The target was MXAN_1931, a nucleoid-associated protein from the bacterium Myxococcus xanthus. The binding site lay across two helical stretches, one near each end of its chain, and extended into the loop that follows the last helix.

Target sequence: MPGVDLNYFIRQANKLTEKIEERKQQLAEESVEAKAGDGRVTVVANGIQEIRSIKIDKEAIDPNDTSMLEDLITAAVNAALASSRQHMQRELAKISGGVKIPGIT

The starting design was an 88-residue minibinder that met this site mainly through its first and third helices.

Starting sequence: SNVLAGPLQEYENIDNAVKALKGGAPNADVIRSLRAILTRLRSQLRSLRRRLRASTDPEFREELRIAIKFAENLIDFTEPFVAAIKAQ

Predicted starting complex, target first:
């Protein structure tokens, strides 16, 4: 195609990559929280699906039956990770405008 | 319902193709990669549009619209990119 400038496309791809990496760095410092068992287990994750903390209420601990606690932890971890994933995906998809060809919004 | 996972993976694949081109990979290899990406994006877009027509949940519909727009933007970038590489 006459007049096509390959460097334009490379520059647009680089700009998108830079914006995505910058937003990922910000997301790493943002937090989401999920709870299970009426708050007996609380899990905090960041915006890039890393678990930051797990807090367990002493009343959730039964040394003779660990299966309930394991289920609550699993539920809270999965919920925290799902919330983190959804937030990151929504935020990264919003950045797509930096890759757009002129005339596309 | 992780409707953005596919399009986000293809964004990463496009980024890798750009890096390969800059690193001296043969144009034919890069074009082949980008065409495979376009095929998968078009399939994902058809599926997303079908699911949007079938869904009544407002929150899920909004997620689908975001994924659709993102996939469309990737295709709109990638098609002329392939053409630009071929014109070299």
């Amino acid at each position: 195609m006459p007049g096509v400038d390959l460097n334009y496309f490379i520059r647009q791809a680089n700009k998108l990559t830079e914006k995505i990496e910058e937003r990922k760095q910000q997301l790493a410092e943002e937090s989401v929280e999920a709870k299970a068992g009426d708050g007996r287990v609380t899990v905090v994750a960041n915006g890039i699906q890393e678990i930051r903390s797990i807090k367990i209420d002493k009343e959730a601990i039964d040394p003779n039956d660990t299966s309930m606690l394991e289920d609550l932890i699993t539920a809270a971890v999965n919920a925290a990770l799902a919330s983190s994933r959804q937030h990151m995906q929504r935020e990264l998809a919003k950045i797509s405008g930096g890759v757009k060809i002129p005339g596309i919004t | 319902s992780n409707v953005l996972a596919g399009p986000l993976q293809e964004y990463e694949n496009i980024d890798n193709a750009v890096k390969a081109l800059k690193g001296g990979a043969p144009n034919a290899d890069v074009i082949r990669s980008l065409r495979a990406i376009l095929t998968r994006l078009r399939s994902q877009l058809r599926s997303l549009r079908r699911r949007l027509r079938a869904s009544t949940d407002p929150e899920f519909r909004e997620e689908l619209r975001i994924a659709i727009k993102f996939a469309e933007n990737l295709i709109d970038f990638t098609e002329p990119f392939v053409a630009a590489i071929k014109a070299q």

Every structure and effect on binding described here was computed by a prediction model, and none was measured in a laboratory. In each trial, a script made one swap in the best design so far, called the current lead.

## Trial 1: Ala84 to Trp

Swapping Ala84 to Trp, in the binder's third helix, was predicted to weaken engagement with the target. The alanine had rested against target Phe9, whereas the tryptophan variant could not be placed on the target with confidence. A large double ring may simply not have fitted where a methyl group had sat.

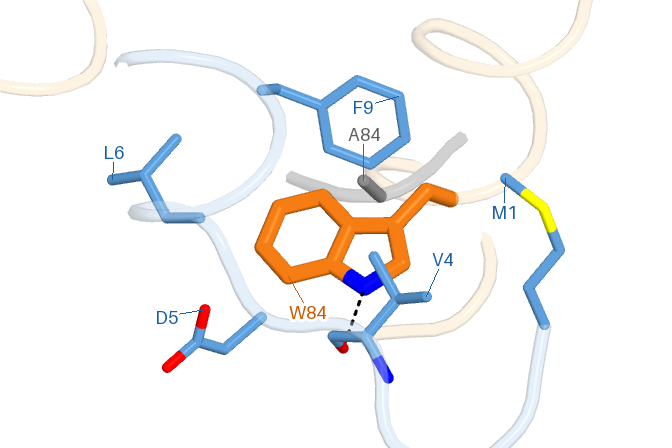
Ala84 to Trp, with the old side chain in gray, the new one in orange and target residues, including Leu6 and Phe9, in blue. Each close-up shows one of several predicted models, with close polar atoms joined by dashes; some don't hold up in repeat predictions, and the text doesn't count them.

## Trial 2: Leu4 to Ile

Against the current lead, Leu4 to Ile was predicted to leave binding about the same. Both isomers lay against target Gln89 and Ala93 from the binder's first helix. Elsewhere, binder Glu62 gained a salt bridge to target Arg90 while binder Leu8 lost target Gln89, but the reshuffle brought no clear advantage.

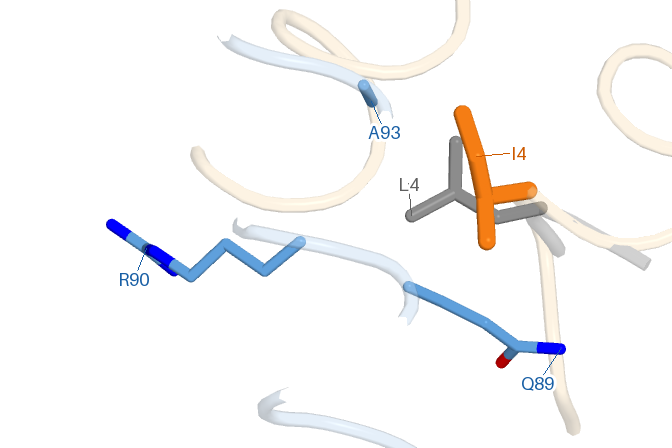
Leu4 to Ile beside target Gln89, Arg90 and Ala93.

## Trial 3: Phe77 to Leu

Predicted affinity for Phe77 to Leu was essentially unaltered. The ring on the third helix had pressed against target Phe9 and Val99, while the smaller leucine only grazed target Phe9, Gln12, Ala13 and Leu16. New contacts elsewhere, including binder Ile66 with target Ala93 and Lys94, may have offset the looser fit.

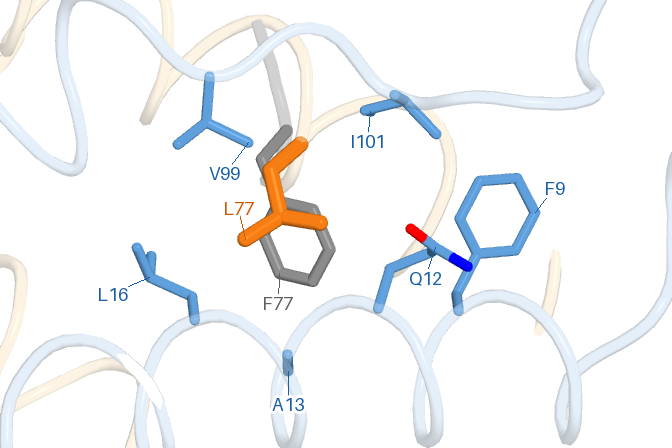
Phe77 to Leu among target Phe9, Gln12, Ala13, Leu16 and Val99.

## Trial 4: Asn2 to Gln

According to the prediction, Asn2 to Gln made the binder no better or worse at holding the target. In the binder's opening loop, asparagine had formed a hydrogen bond to target Gln89. Glutamine, one carbon longer, found no lasting partner. Either that bond mattered little, or a new one between binder Ser1 and target Arg85 compensated.

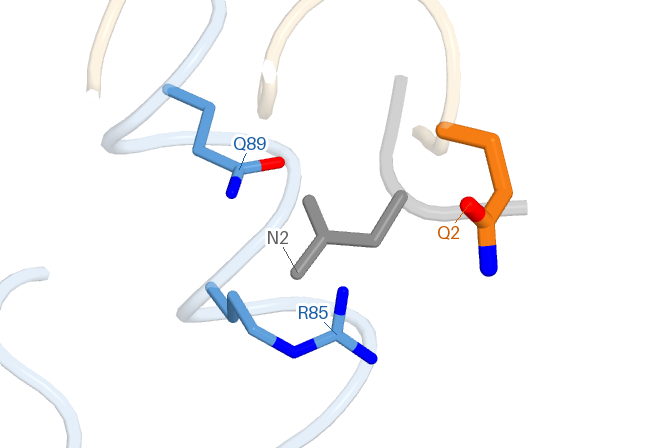
Asn2 to Gln near target Arg85 and Gln89.

## Trial 5: Tyr11 to Phe

The Tyr11 to Phe variant's modelled engagement with the target held steady. Removing the hydroxyl from this first-helix residue cost a hydrogen bond to target Thr17, but the ring lay against that threonine and kept target Leu16 and Ile20. This suggested that the ring's nonpolar surface mattered more than its polar tip.

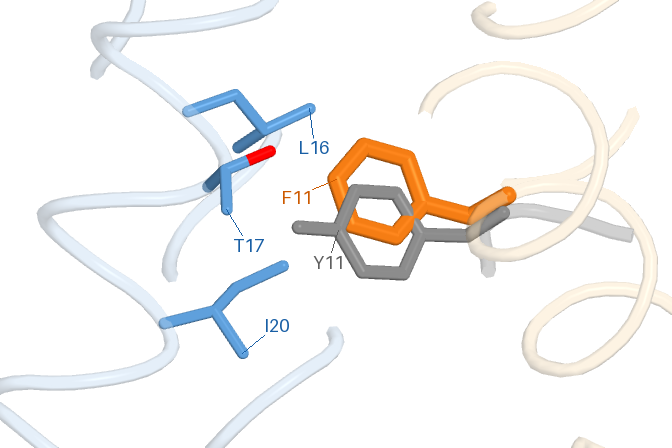
Tyr11 to Phe with target Leu16, Thr17 and Ile20.

## Trial 6: Leu21 to Trp

Compared with the current lead, Leu21 to Trp was predicted to give a far poorer binder. Leucine, late in the first helix, had made a hydrophobic contact with target Leu6. With tryptophan, no reliable bound arrangement emerged. Tryptophan is hydrophobic too, so its bulk and rigid shape were the likelier problem.

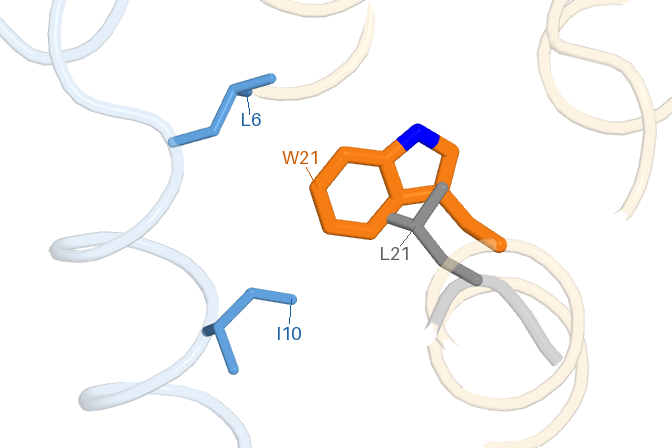
Leu21 to Trp beside target Leu6 and Ile10.

## Trial 7: Asn73 to Leu

Computed affinity fell with Asn73 to Leu. The third-helix asparagine had only brushed target Ser96, Ile104 and Thr105, and leucine settled more closely against Ser96 and Ile104. However, binder Asn2 and Leu8 both lost target Gln89, and binder Phe70 lost target Ala93. Closer packing in one spot may have come at the expense of the wider interface.

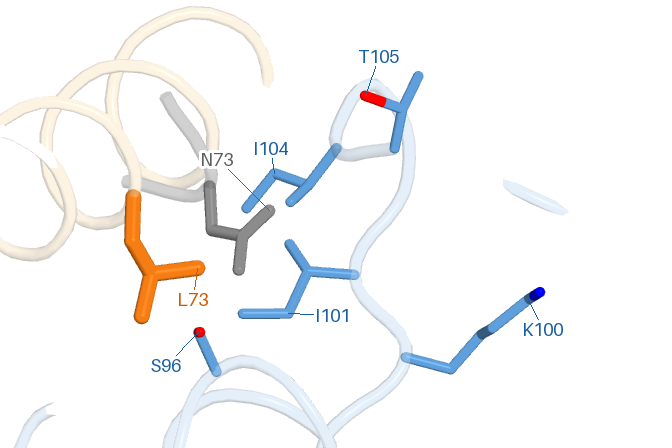
Asn73 to Leu near target Ser96, Ile104 and Thr105.

## Trial 8: Asp15 to His

In the prediction, Asp15 to His left the binder holding the target about as well as before. From the first helix, both side chains touched target Thr17 and formed a hydrogen bond with it. A threonine hydroxyl can pair with many polar groups, so the aspartate's negative charge appeared dispensable.

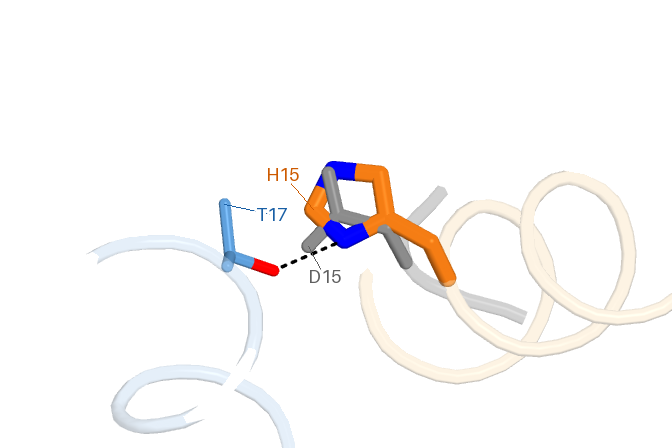
Asp15 to His next to target Thr17.

## Trial 9: Gln88 to Ile

Predicted engagement faded in the Gln88 to Ile variant. The glutamine at the binder's C-terminus had leaned on target Leu6, and its replacement left the binder's placement uncertain. Isoleucine might seem a natural partner for leucine, and the contacts did not explain why it fared worse.

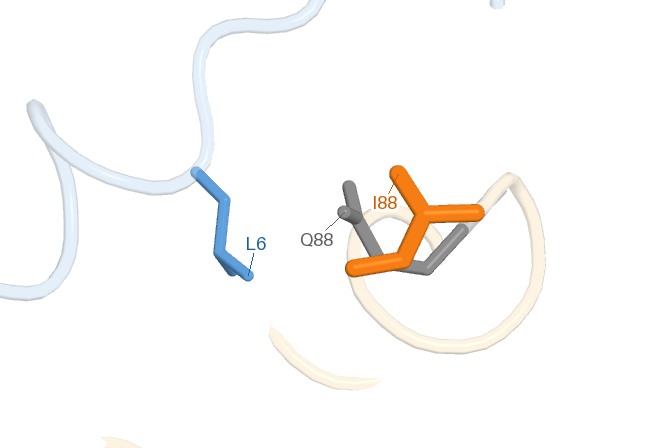
Gln88 to Ile beside target Leu6.

## Trial 10: Ala84 to Leu

Against the current lead, Ala84 to Leu was predicted to make a poorer binder. Alanine had fitted against target Phe9, but leucine, like tryptophan before it, yielded no trustworthy model of the complex. Together, the two results pointed to limited room at this end of the third helix.

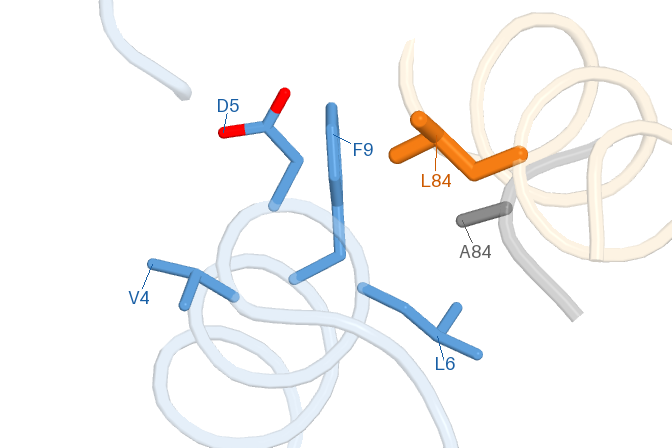
Ala84 to Leu with target Val4, Asp5, Leu6 and Phe9.

## Trial 11: Ala84 to Val

Expected affinity for Ala84 to Val was about unchanged. Valine kept the contact with target Phe9 and added target Met1, Asp5 and Leu6, while binder Ile85 replaced Gln88 against that leucine. The position apparently had room for a side chain shorter than leucine, though the extra contacts earned nothing, and alanine stayed.

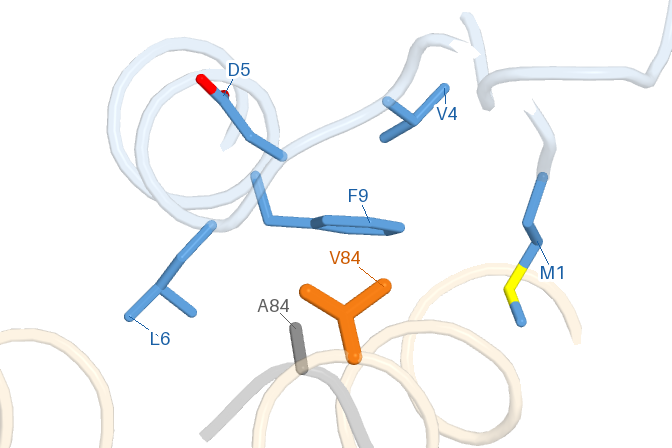
Ala84 to Val with target Met1, Asp5, Leu6 and Phe9.

## Trial 12: Asn2 to Tyr

According to the prediction, Asn2 to Tyr neither tightened nor loosened the binder's hold. Tyrosine traded the hydrogen bond to target Gln89 for bonds to the backbone of target Gln86 and Arg90, and lay against Gln86 and Gln89. With glutamine also tolerated, this loop position seemed to have little influence.

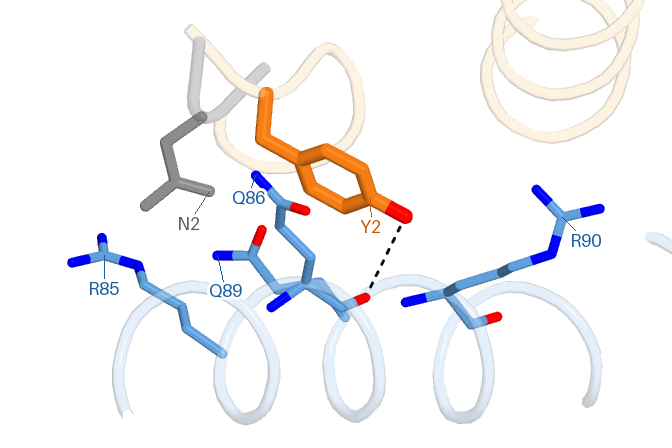
Asn2 to Tyr near target Gln86, Gln89 and Arg90.

## Trial 13: Phe70 to Ile

The Phe70 to Ile variant's computed engagement remained steady. On the third helix, isoleucine met target Ala93 and Ser96, just as phenylalanine had. Next door, binder Lys69 gained a hydrogen bond to the backbone of target Gly97. Covering this patch of small residues did not appear to require an aromatic ring.

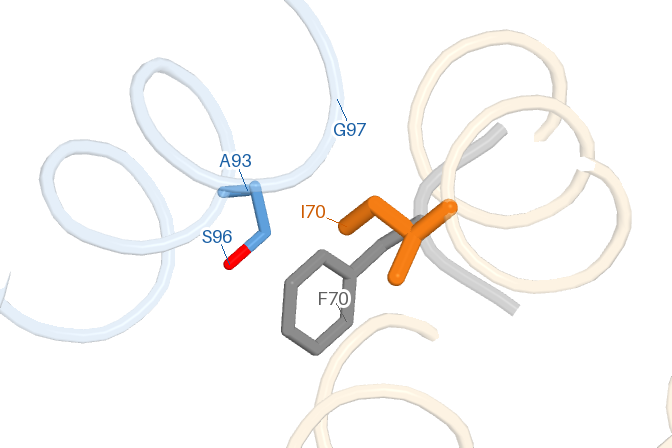
Phe70 to Ile beside target Ala93, Ser96 and Gly97.

## Trial 14: Pro80 to Met

Relative to the current lead, Pro80 to Met was predicted to bind more poorly. Proline had nestled against target Phe9 from the third helix, but the methionine variant had no dependable position on the target. The longer side chain may have crowded that ring, although there were no reliable new contacts to confirm it.

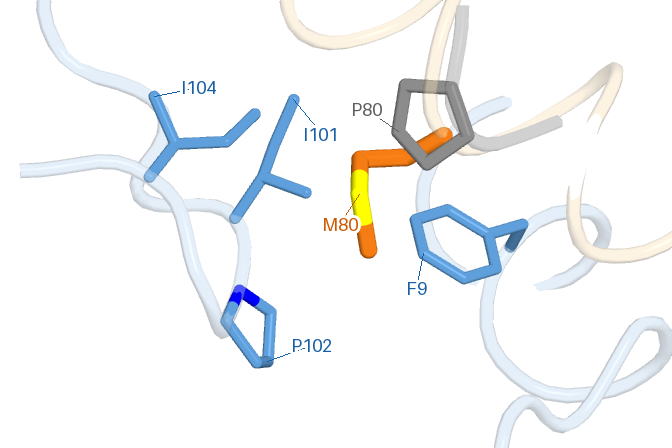
Pro80 to Met among target Phe9, Ile101, Pro102 and Ile104.

## Trial 15: Leu4 to Phe

Predicted affinity improved with Leu4 to Phe, and this variant replaced the starting design as the current lead. Phenylalanine kept target Gln89 and Ala93 and also reached Arg90, while binder Ile66 gained target Ala93 and Lys94. A broad, flat ring can lie along the carbon stems of glutamine and arginine, which may explain why it helped where isoleucine had not.

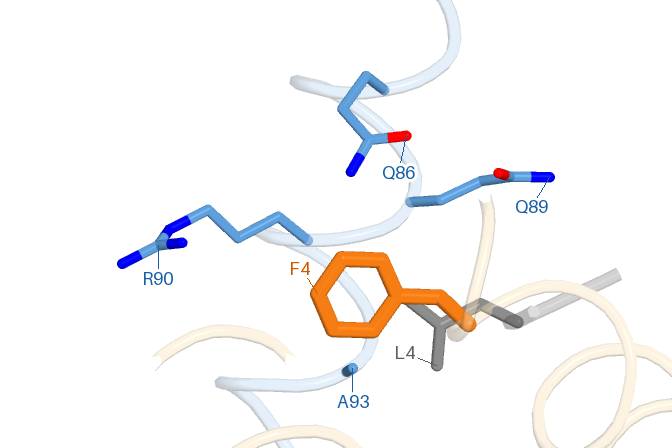
Leu4 to Phe with target Gln86, Gln89, Arg90 and Ala93.

## Trial 16: Pro80 to Gly

As modelled, Pro80 to Gly made the binder no better or worse at holding the target. Lacking proline's ring, glycine only skimmed target Phe9 and Ile104, while binder Ala84 picked up target Leu6. Set beside the methionine result, this suggested that the position tolerated losing bulk more easily than gaining it. Proline stayed.

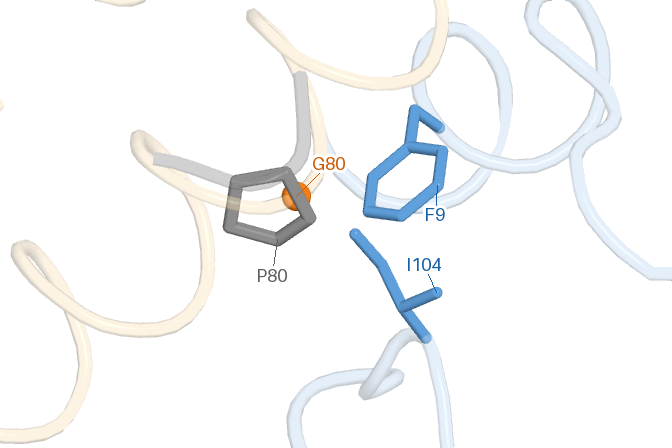
Pro80 to Gly near target Phe9 and Ile104.

## Trial 17: Asn73 to Asp

Predicted engagement strengthened slightly in the Asn73 to Asp variant, which became the current lead. With binder Phe4 in place, asparagine had formed a hydrogen bond to the backbone of target Ser96. Aspartate both bonded to that serine and rested against it. Given leucine's poorer showing, a short polar side chain seemed to suit this spot.

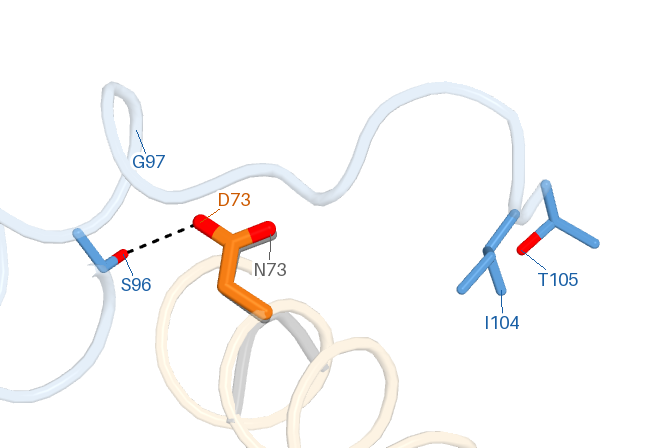
Asn73 to Asp beside target Ser96, Gly97, Ile104 and Thr105.

## Trial 18: Glu63 to Asp

Against the current lead, Glu63 to Asp was predicted to give a slightly better binder, and the swap was carried forward. The third-helix glutamate had formed a salt bridge with target Arg90. Aspartate preserved it and added a hydrogen bond to target Gln86, perhaps because the shorter side chain held its charge within reach of both.

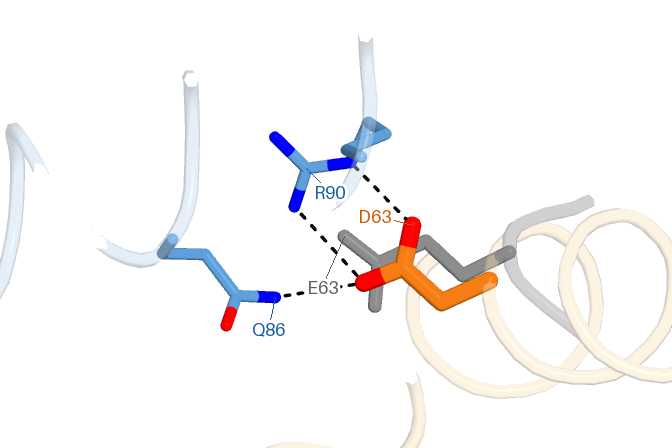
Glu63 to Asp with target Gln86 and Arg90.

## Trial 19: Lys22 to Gln

Computed affinity for Lys22 to Gln was effectively unaltered, so lysine stayed. Both residues lay against target Ile10 from the binder's first helix. That contact probably relied on the carbon stem the two side chains share, leaving little role for lysine's positive charge.

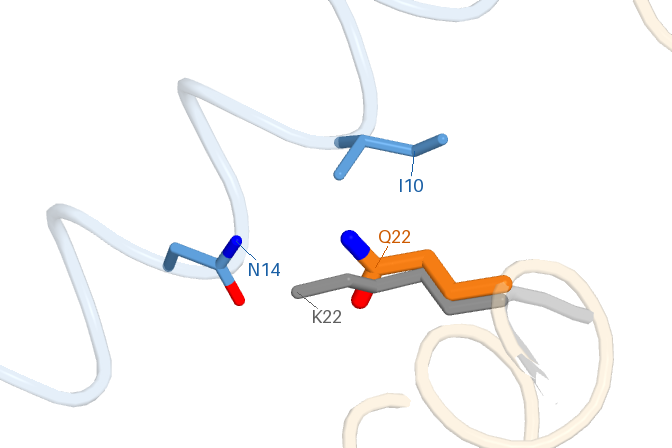
Lys22 to Gln near target Ile10 and Asn14.

## The resulting design

The best design overall came from trial 18 and combined Leu4 to Phe, Asn73 to Asp and Glu63 to Asp.

Final sequence: SNVFAGPLQEYENIDNAVKALKGGAPNADVIRSLRAILTRLRSQLRSLRRRLRASTDPEFREDLRIAIKFAEDLIDFTEPFVAAIKAQ

It was predicted to bind far better than the starting design, although confidence in its modelled interface was only moderate.

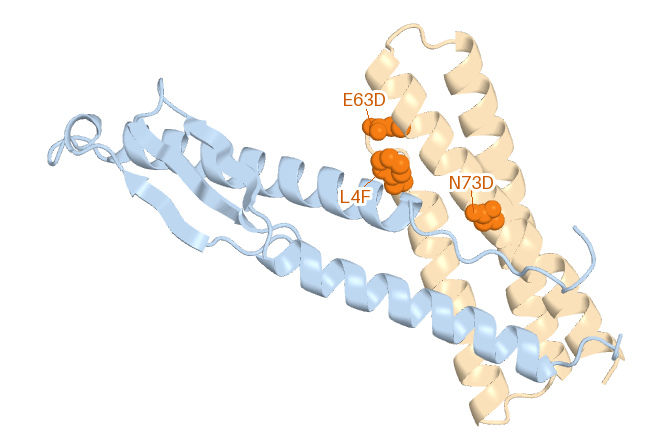
The whole final complex, with the target in pale blue, the binder in pale orange and the side chains that differ from the start as orange spheres.

## What this target wants from a binder

Along the target helix running through Gln86 to Lys94, the predictions favored nonpolar packing with an acidic partner alongside. An aromatic ring at binder position 4 covered target Gln89, Arg90 and Ala93, supported by binder Leu8, Ile66 and either phenylalanine or isoleucine at 70. Aspartate at binder position 63 paired with target Arg90 and Gln86. Aspartate was also slightly favored at binder position 73, though its contact with target Ser96 was not a steady feature of the final model.

On the target's N-terminal helix, the favored design covered a largely hydrophobic strip. Binder Tyr11 met target Leu16 and Ile20, binder Val18 and Lys22 met target Ile10, and binder Leu21, Phe77, Pro80, Phe81 and Ala84 gathered around target Leu6 and Phe9. Tyrosine or phenylalanine served at binder position 11, and aspartate or histidine at 15 supplied a hydrogen bond to target Thr17.

The main thing to avoid was added bulk near target Leu6 and Phe9. On the binder, the predictions favored leucine over tryptophan at 21 by a wide margin, proline or glycine over methionine at 80, and alanine or valine over leucine or tryptophan at 84. They also favored keeping binder positions 73 and 88 polar, since a hydrophobic swap at each lowered predicted binding.